Student: The target is eukaryotic translation initiation factor 5A, with this sequence: MSDEEHHFDSKADAGASKTFPQQAGTIRKNGYIVIKNRPCKVVEVSTSKTGKHGHAKCHFVAIDIFNGKKLEDIVPSSHNCDVPHVNRTDYQLIDISEDGFVSLLTENGNTKDDLRLPTDDNLLTQLKDGFAEGKDLVLTVMSAMGEEQICALKDIGPKS

The starting binder, our first template, is: GEAEERQLREEYADRLIANMRKRMPDERAFRRFKAQMREAFEQGADLQEFIRLFIRSLRDYLAQ

All structures and outcomes here are computed predictions, judged at the binding interface, rather than measurements.

The first design puts asparagine in place of the binder's Gln48, lysine in place of Ile55 and tyrosine in place of Arg59, all in helix 3. On the target, Gln48 hydrogen-bonds to Gln92, Ile55 rests on Gln92 and Ile94, and Arg59 hydrogen-bonds to the backbone of Phe131, Gly134 and Lys135. Does this weaken predicted binding?

Tutor: Yes, it does, and no reliable bound arrangement emerges. Putting a charge against the target's greasy Ile94 may hurt, but the three mutations can't be separated.

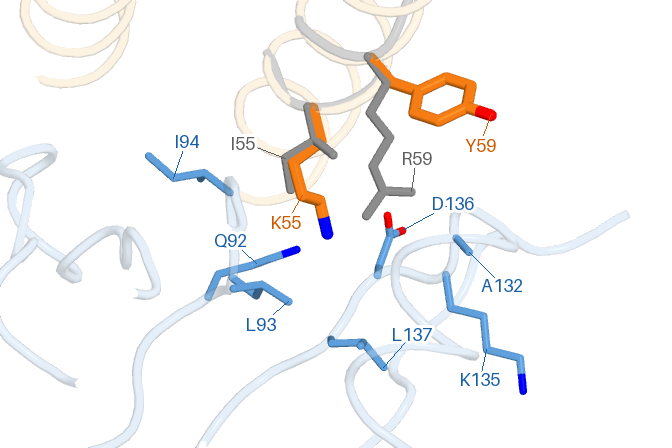
Lysine in place of Ile55 and tyrosine in place of Arg59, overlaid on the template's pose near the target's Ile94 and Lys135, with old side chains gray, new ones orange and target residues blue. Throughout, dashed lines are the polar contacts of just the one model drawn; a bond that most other predictions lack is treated as absent in the text.

Student: Next are tryptophan in place of Arg15, alanine in place of Ile51 and lysine in place of Arg56. Arg15, in helix 1, hydrogen-bonds to the target's Asn108 backbone, Ile51 meets its Gln92 and Leu105, and Arg56 has no lasting partner. Do they reduce predicted affinity?

Tutor: Yes, sharply, and the binder's placement becomes uncertain. Tryptophan may crowd the target's loop, while alanine offers little hydrophobic surface.

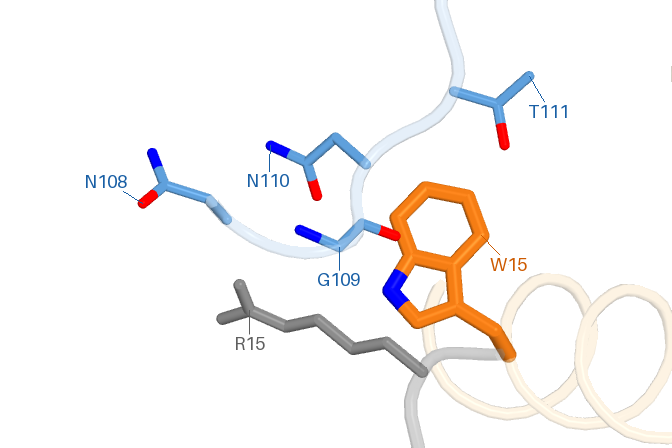
Tryptophan in place of Arg15, near the target's Asn108 and Gly109.

Student: Quick check on phenylalanine in place of Arg56, which has no regular hold on the target: gain, loss or wash?

Tutor: A predicted loss, with no dependable pose. The contacts don't explain it.

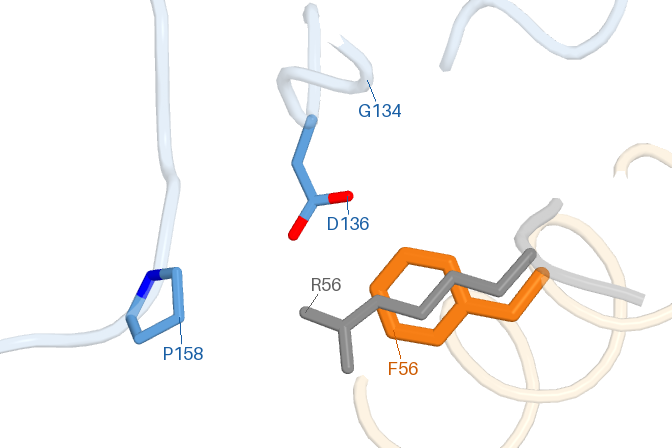
Phenylalanine in place of Arg56, near the target's Gly134, Asp136 and Pro158.

Student: Rate glutamine in place of Arg59, the residue that bonds to the target's backbone around Gly134.

Tutor: Most likely harmful to modelled binding, and the docking is unclear. Glutamine is shorter and uncharged, so it may not reproduce arginine's hydrogen bonds.

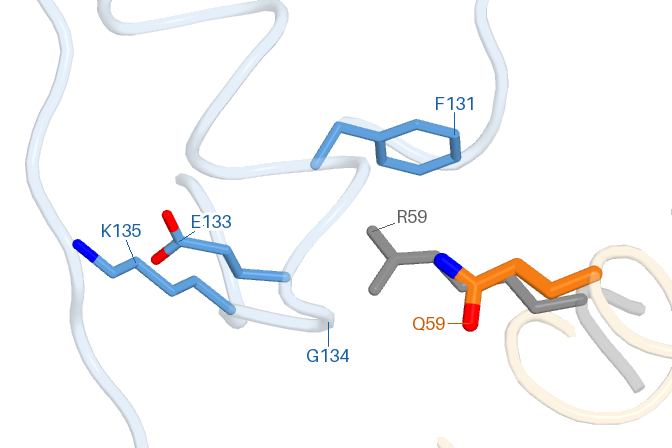
Glutamine in place of Arg59, near the target's Phe131, Gly134 and Lys135.

Student: Take tyrosine in place of Arg15, glutamate in place of Gln48 and lysine in place of Arg56. The first two hydrogen-bond to the target's Asn108 and Gln92, and the third has no partner. Where does this design stand?

Tutor: Far behind the template in predicted binding, without a trustworthy pose. A ring at position 15 may fit poorly, or the added negative charge may repel this acidic surface.

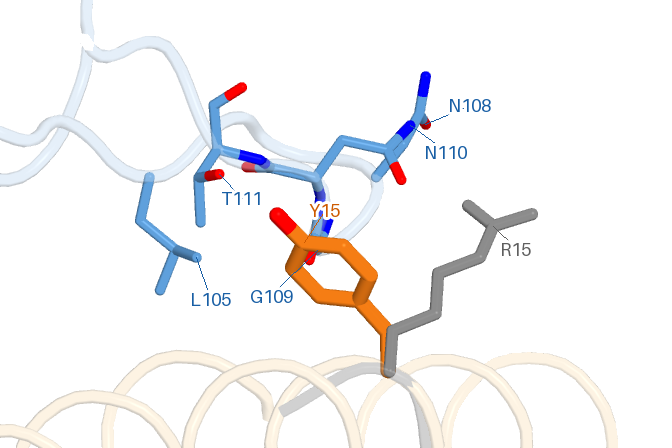
Tyrosine in place of Arg15, overlaid on the template's pose near the target's Asn108 and Gly109.

Student: Now lysine in place of Leu16, valine in place of Ile51 and serine in place of Arg59. Leu16 and Ile51 both touch the target's Leu105, and Arg59 holds its backbone. Is predicted binding weakened?

Tutor: It is, and the complex can't be placed reliably. Less hydrophobic cover and the missing arginine could both contribute.

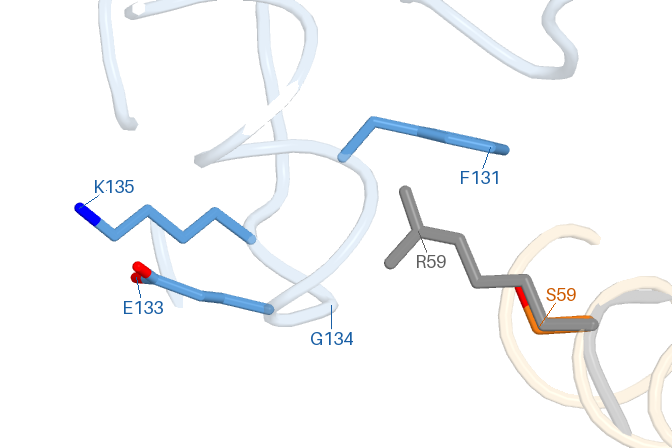
Serine in place of Arg59, overlaid on the template's pose near the target's Phe131 and Gly134.

Student: Consider alanine in place of Arg15, histidine in place of Asn19 and lysine in place of Leu47. Arg15 and Asn19 hydrogen-bond to the target's backbone at Asn108 and Gly109, while Leu47, in helix 3, has no consistent contact. Do these reduce predicted affinity?

Tutor: No, they raise it greatly, and this becomes the template. The binder shifts its pose. Ala15 only grazes the target, His19 lies against the target's Ile94 and hydrogen-bonds to its Asp95, and Lys47 lies along its Gln92 and Leu105 and forms a salt bridge with Glu107.

The binder's Arg23 also switches from the target's Asp113 to Asp95, Leu16 moves from Leu105 to Ile94, and Leu8 replaces Tyr12 against Asn108. A small residue at 15 may let the helix settle where polar groups reach the target's acids, but no single mutation can take the credit.

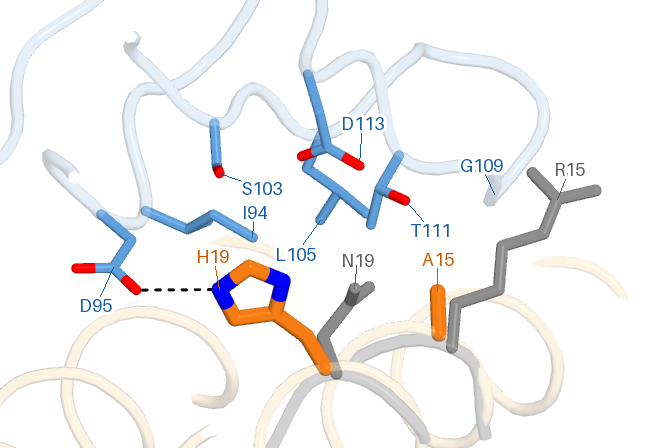
Histidine in place of Asn19 and alanine in place of Arg15, with the old binder overlaid on the new pose near the target's Ile94, Asp95 and Gly109.

Student: On that template, take asparagine in place of Glu11, aspartate in place of Arg52 and threonine in place of Arg59. Glu11 skims the target's Asn108 and Gly109, Arg52 pairs with its Asp136, and Arg59 now bonds to its Ala132 backbone. Gain, loss or wash?

Tutor: A computed loss. Asn11 settles against the target's Gly109, but Thr59 lacks the backbone bond and Asp52 sits close to the target's Asp136. Turning that salt bridge into a repulsion is a likely cost.

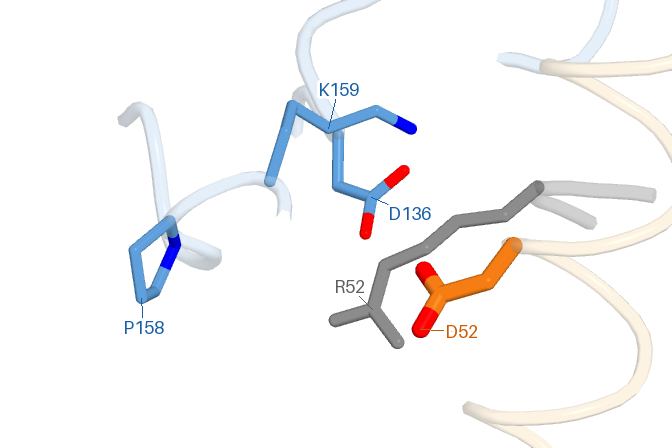
Aspartate in place of Arg52, near the target's Asp136, Pro158 and Lys159.

Student: Rate glutamine in place of Ala15, threonine in place of Lys47 and leucine in place of Phe54. Ala15 makes only glancing contact, Lys47 reaches the target's Gln92, Leu105 and Glu107, and Phe54 covers its Ile94.

Tutor: Most likely very harmful to predicted binding. Gln15 presses on the target's Gly109 and Asn110, but Thr47 and Leu54 hardly reach their partners, and the binder's Ile55 loses the target's Ile94. The central packing probably loosens.

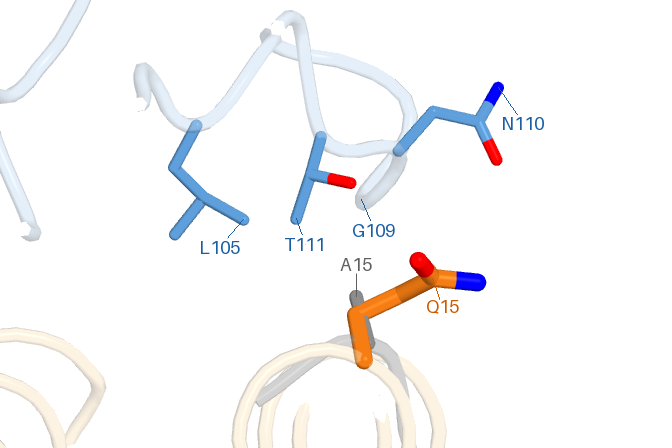
Glutamine in place of Ala15, near the target's Gly109 and Asn110.

Student: Where does a design stand with glutamine in place of Leu8, threonine in place of Ala15 and asparagine in place of Arg52? Leu8 leans on the target's Asn108, Ala15 brushes its Gly109, and Arg52 pairs with its Asp136.

Tutor: Far behind the template in modelled binding. Gln8 and Thr15 hydrogen-bond to the target's backbone at Glu107 and Gly109. However, the salt bridge goes, and the binder's Ile51 and Ile55 both leave the target's Ile94. The new bonds apparently can't make up for that.

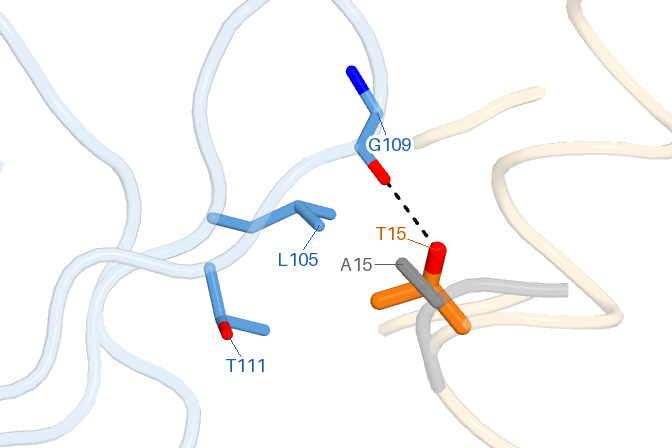
Threonine in place of Ala15, near the target's Leu105, Gly109 and Thr111.

Student: Arg23, in helix 1, forms a salt bridge with the target's Asp95. Does methionine in place of Arg23 weaken predicted binding?

Tutor: Yes, greatly, leaving no clear pose. Methionine is long and flexible but uncharged, which suggests the charge matters.

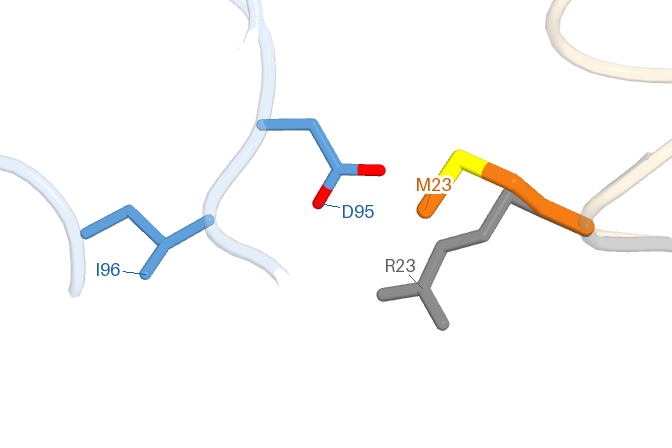
Methionine in place of Arg23, near the target's Asp95 and Ile96.

Student: Does histidine in place of Arg23, at that same salt bridge, reduce predicted affinity?

Tutor: Yes, also steeply, and the placement is again uncertain. Histidine is shorter and mostly neutral, so both results point to a positive charge that can reach the target's Asp95.

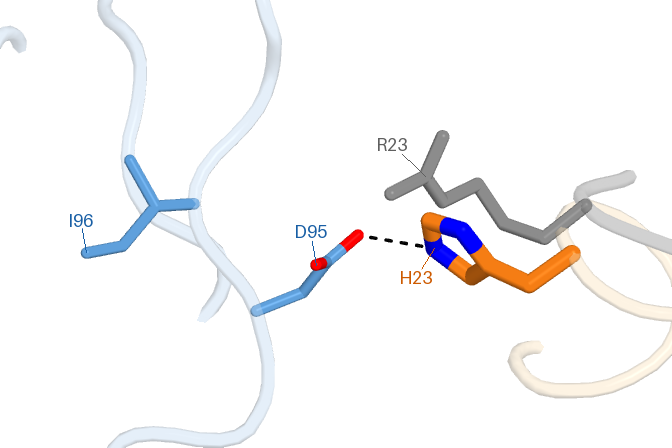
Histidine in place of Arg23, near the target's Asp95 and Ile96.

Student: Tyrosine in place of Leu8, which rests on the target's Asn108: gain, loss or wash?

Tutor: A large predicted loss. Tyr8 keeps no stable contact. Its rigid ring may not fit against the loop, though one lost contact hardly explains so big a drop.

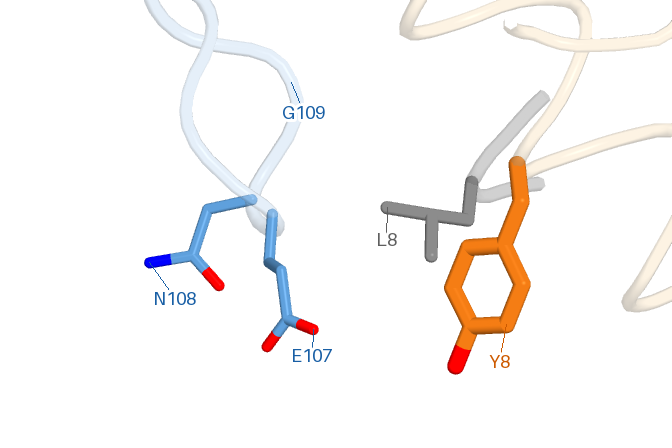
Tyrosine in place of Leu8, near the target's Glu107, Asn108 and Gly109.

Student: Rate tryptophan in place of Tyr12, which lies over the target's Leu105, Glu107 and Gly109 and hydrogen-bonds to the Glu107 backbone.

Tutor: Most likely neutral for predicted binding, so the template stays. Trp12 still covers the target's Leu105 and Glu107 and bonds to its Thr106 backbone instead. One aromatic ring seems to stand in for the other.

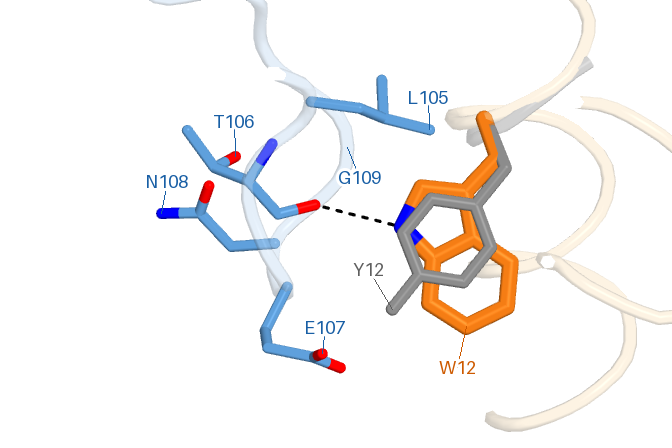
Tryptophan in place of Tyr12, near the target's Leu105, Thr106 and Glu107.

Student: Lys47 lies along the target's Gln92 and Leu105 and pairs with its Glu107. Where does isoleucine in place of Lys47 stand?

Tutor: Far behind the template in computed binding. Ile47 makes only faint contact, the salt bridge disappears, and the binder's Ile55 loses the target's Ile94. Lysine's reach, its charge or both seem important.

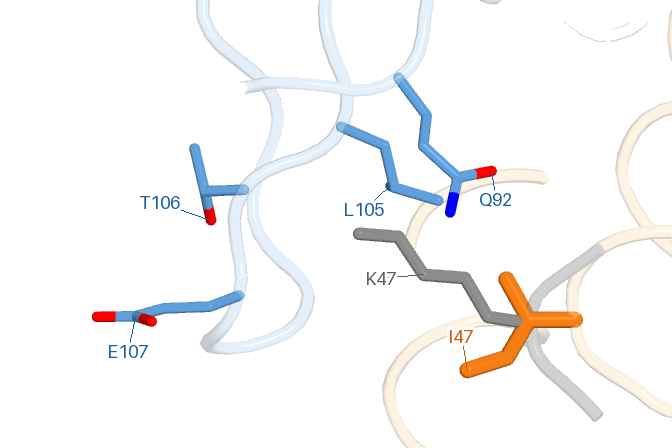
Isoleucine in place of Lys47, near the target's Gln92, Leu105 and Glu107.

Student: Does methionine in place of Tyr12, with its packing and its bond to the target's Glu107 backbone, weaken predicted binding?

Tutor: No, it looks unaffected, and we keep the template. Met12 covers the same target residues without the hydrogen bond. Hydrophobic bulk appears to be this position's main job.

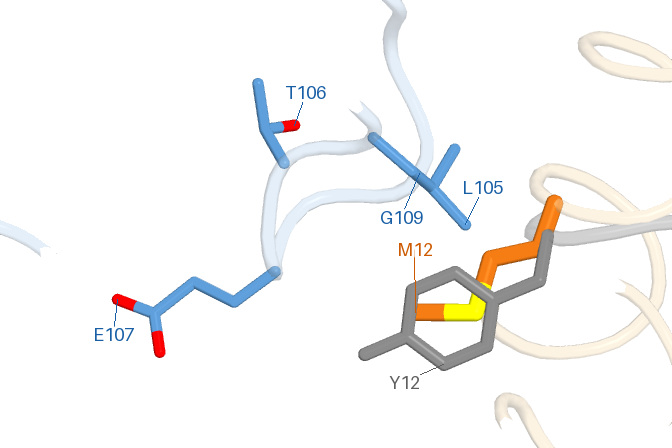
Methionine in place of Tyr12, near the target's Leu105, Glu107 and Gly109.

Student: Next are histidine in place of Ala15, alanine in place of Arg52 and tyrosine in place of Leu58. Ala15 and Leu58 just brush the target, at Gly109 and Asp95 among others, while Arg52 pairs with its Asp136. Do they reduce predicted affinity?

Tutor: Yes, heavily, with no convincing pose. Crowding by the two rings and the missing salt bridge are both plausible causes.

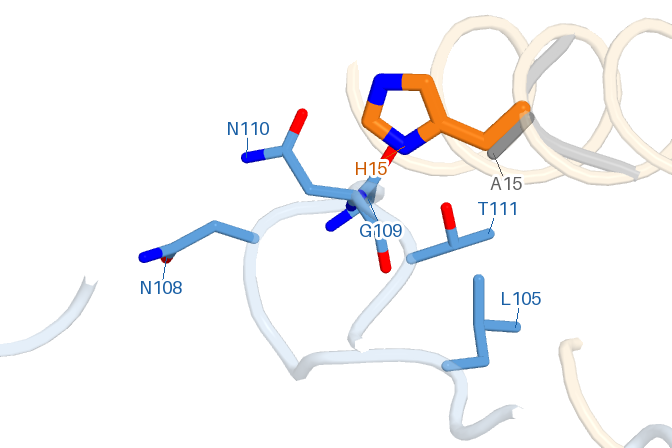
Histidine in place of Ala15, overlaid on the template's pose near the target's Leu105, Gly109 and Thr111.

Student: What about asparagine in place of Glu11 on its own, where the glutamate skims the target's Asn108 and Gly109? Gain, loss or wash?

Tutor: A predicted gain, and it becomes the template. Asn11 touches those residues just as lightly, so the contacts don't explain it. Removing a negative charge near the target's Glu107 may help. The earlier design containing this mutation probably suffered from its changes to Arg52 and Arg59.

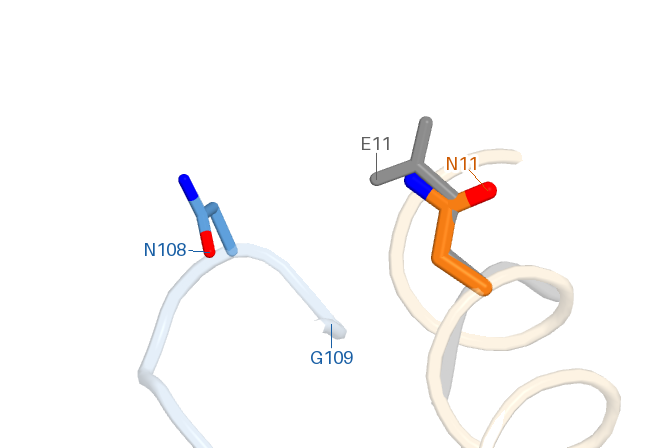
Asparagine in place of Glu11, near the target's Asn108 and Gly109.

Student: Rate proline in place of Lys47, which in this template lies along the target's Gln92 and Leu105 without a steady salt bridge.

Tutor: Most likely harmful to predicted binding. Pro47 has no lasting contact, the binder's Ile51 loses the target's Ile94, and Arg59 loses its backbone bond. Like isoleucine, proline lacks lysine's reach and charge, and it may also disturb the helix.

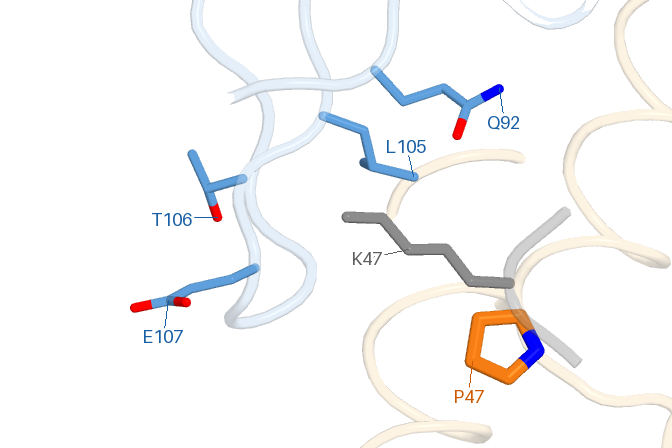
Proline in place of Lys47, near the target's Gln92, Leu105 and Glu107.

Student: Which design comes out best overall?

Tutor: The one with alanine in place of Arg15, histidine in place of Asn19, lysine in place of Leu47 and asparagine in place of Glu11. Its interface is confidently modelled, and its predicted binding is far better than the starting binder's.

Its sequence is: GEAEERQLRENYADALIAHMRKRMPDERAFRRFKAQMREAFEQGADKQEFIRLFIRSLRDYLAQ

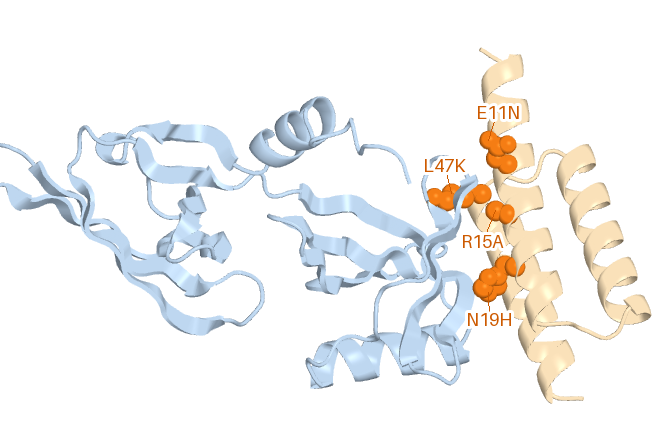
The whole final complex, with the target pale blue, the binder pale orange and side chains that differ from the start as orange spheres.

Student: So what does this target want from a binder?

Tutor: The predictions favor hydrophobic cover for the target's Ile94 and Leu105, supplied by the binder's Leu16, Ile51, Phe54 and Ile55, plus a bulky residue at 12, where tyrosine, tryptophan and methionine do about equally well. Around that patch, they favor polar and positive binder side chains: His19 and Arg23 at the target's Asp95, Arg52 at its Asp136, a long Lys47 along its Gln92 and Leu105, and Arg59 at its Ala132 backbone.

Beside the target's Asn108 loop, they favor leucine at binder position 8, neutral asparagine at 11 and probably a small residue at 15, though that position never changes alone. They disfavor acids facing the target's acids, shorter or uncharged replacements for Arg23 and Lys47, aromatic rings at 8 or 56, and giving up central packing for hydrogen bonds at the rim.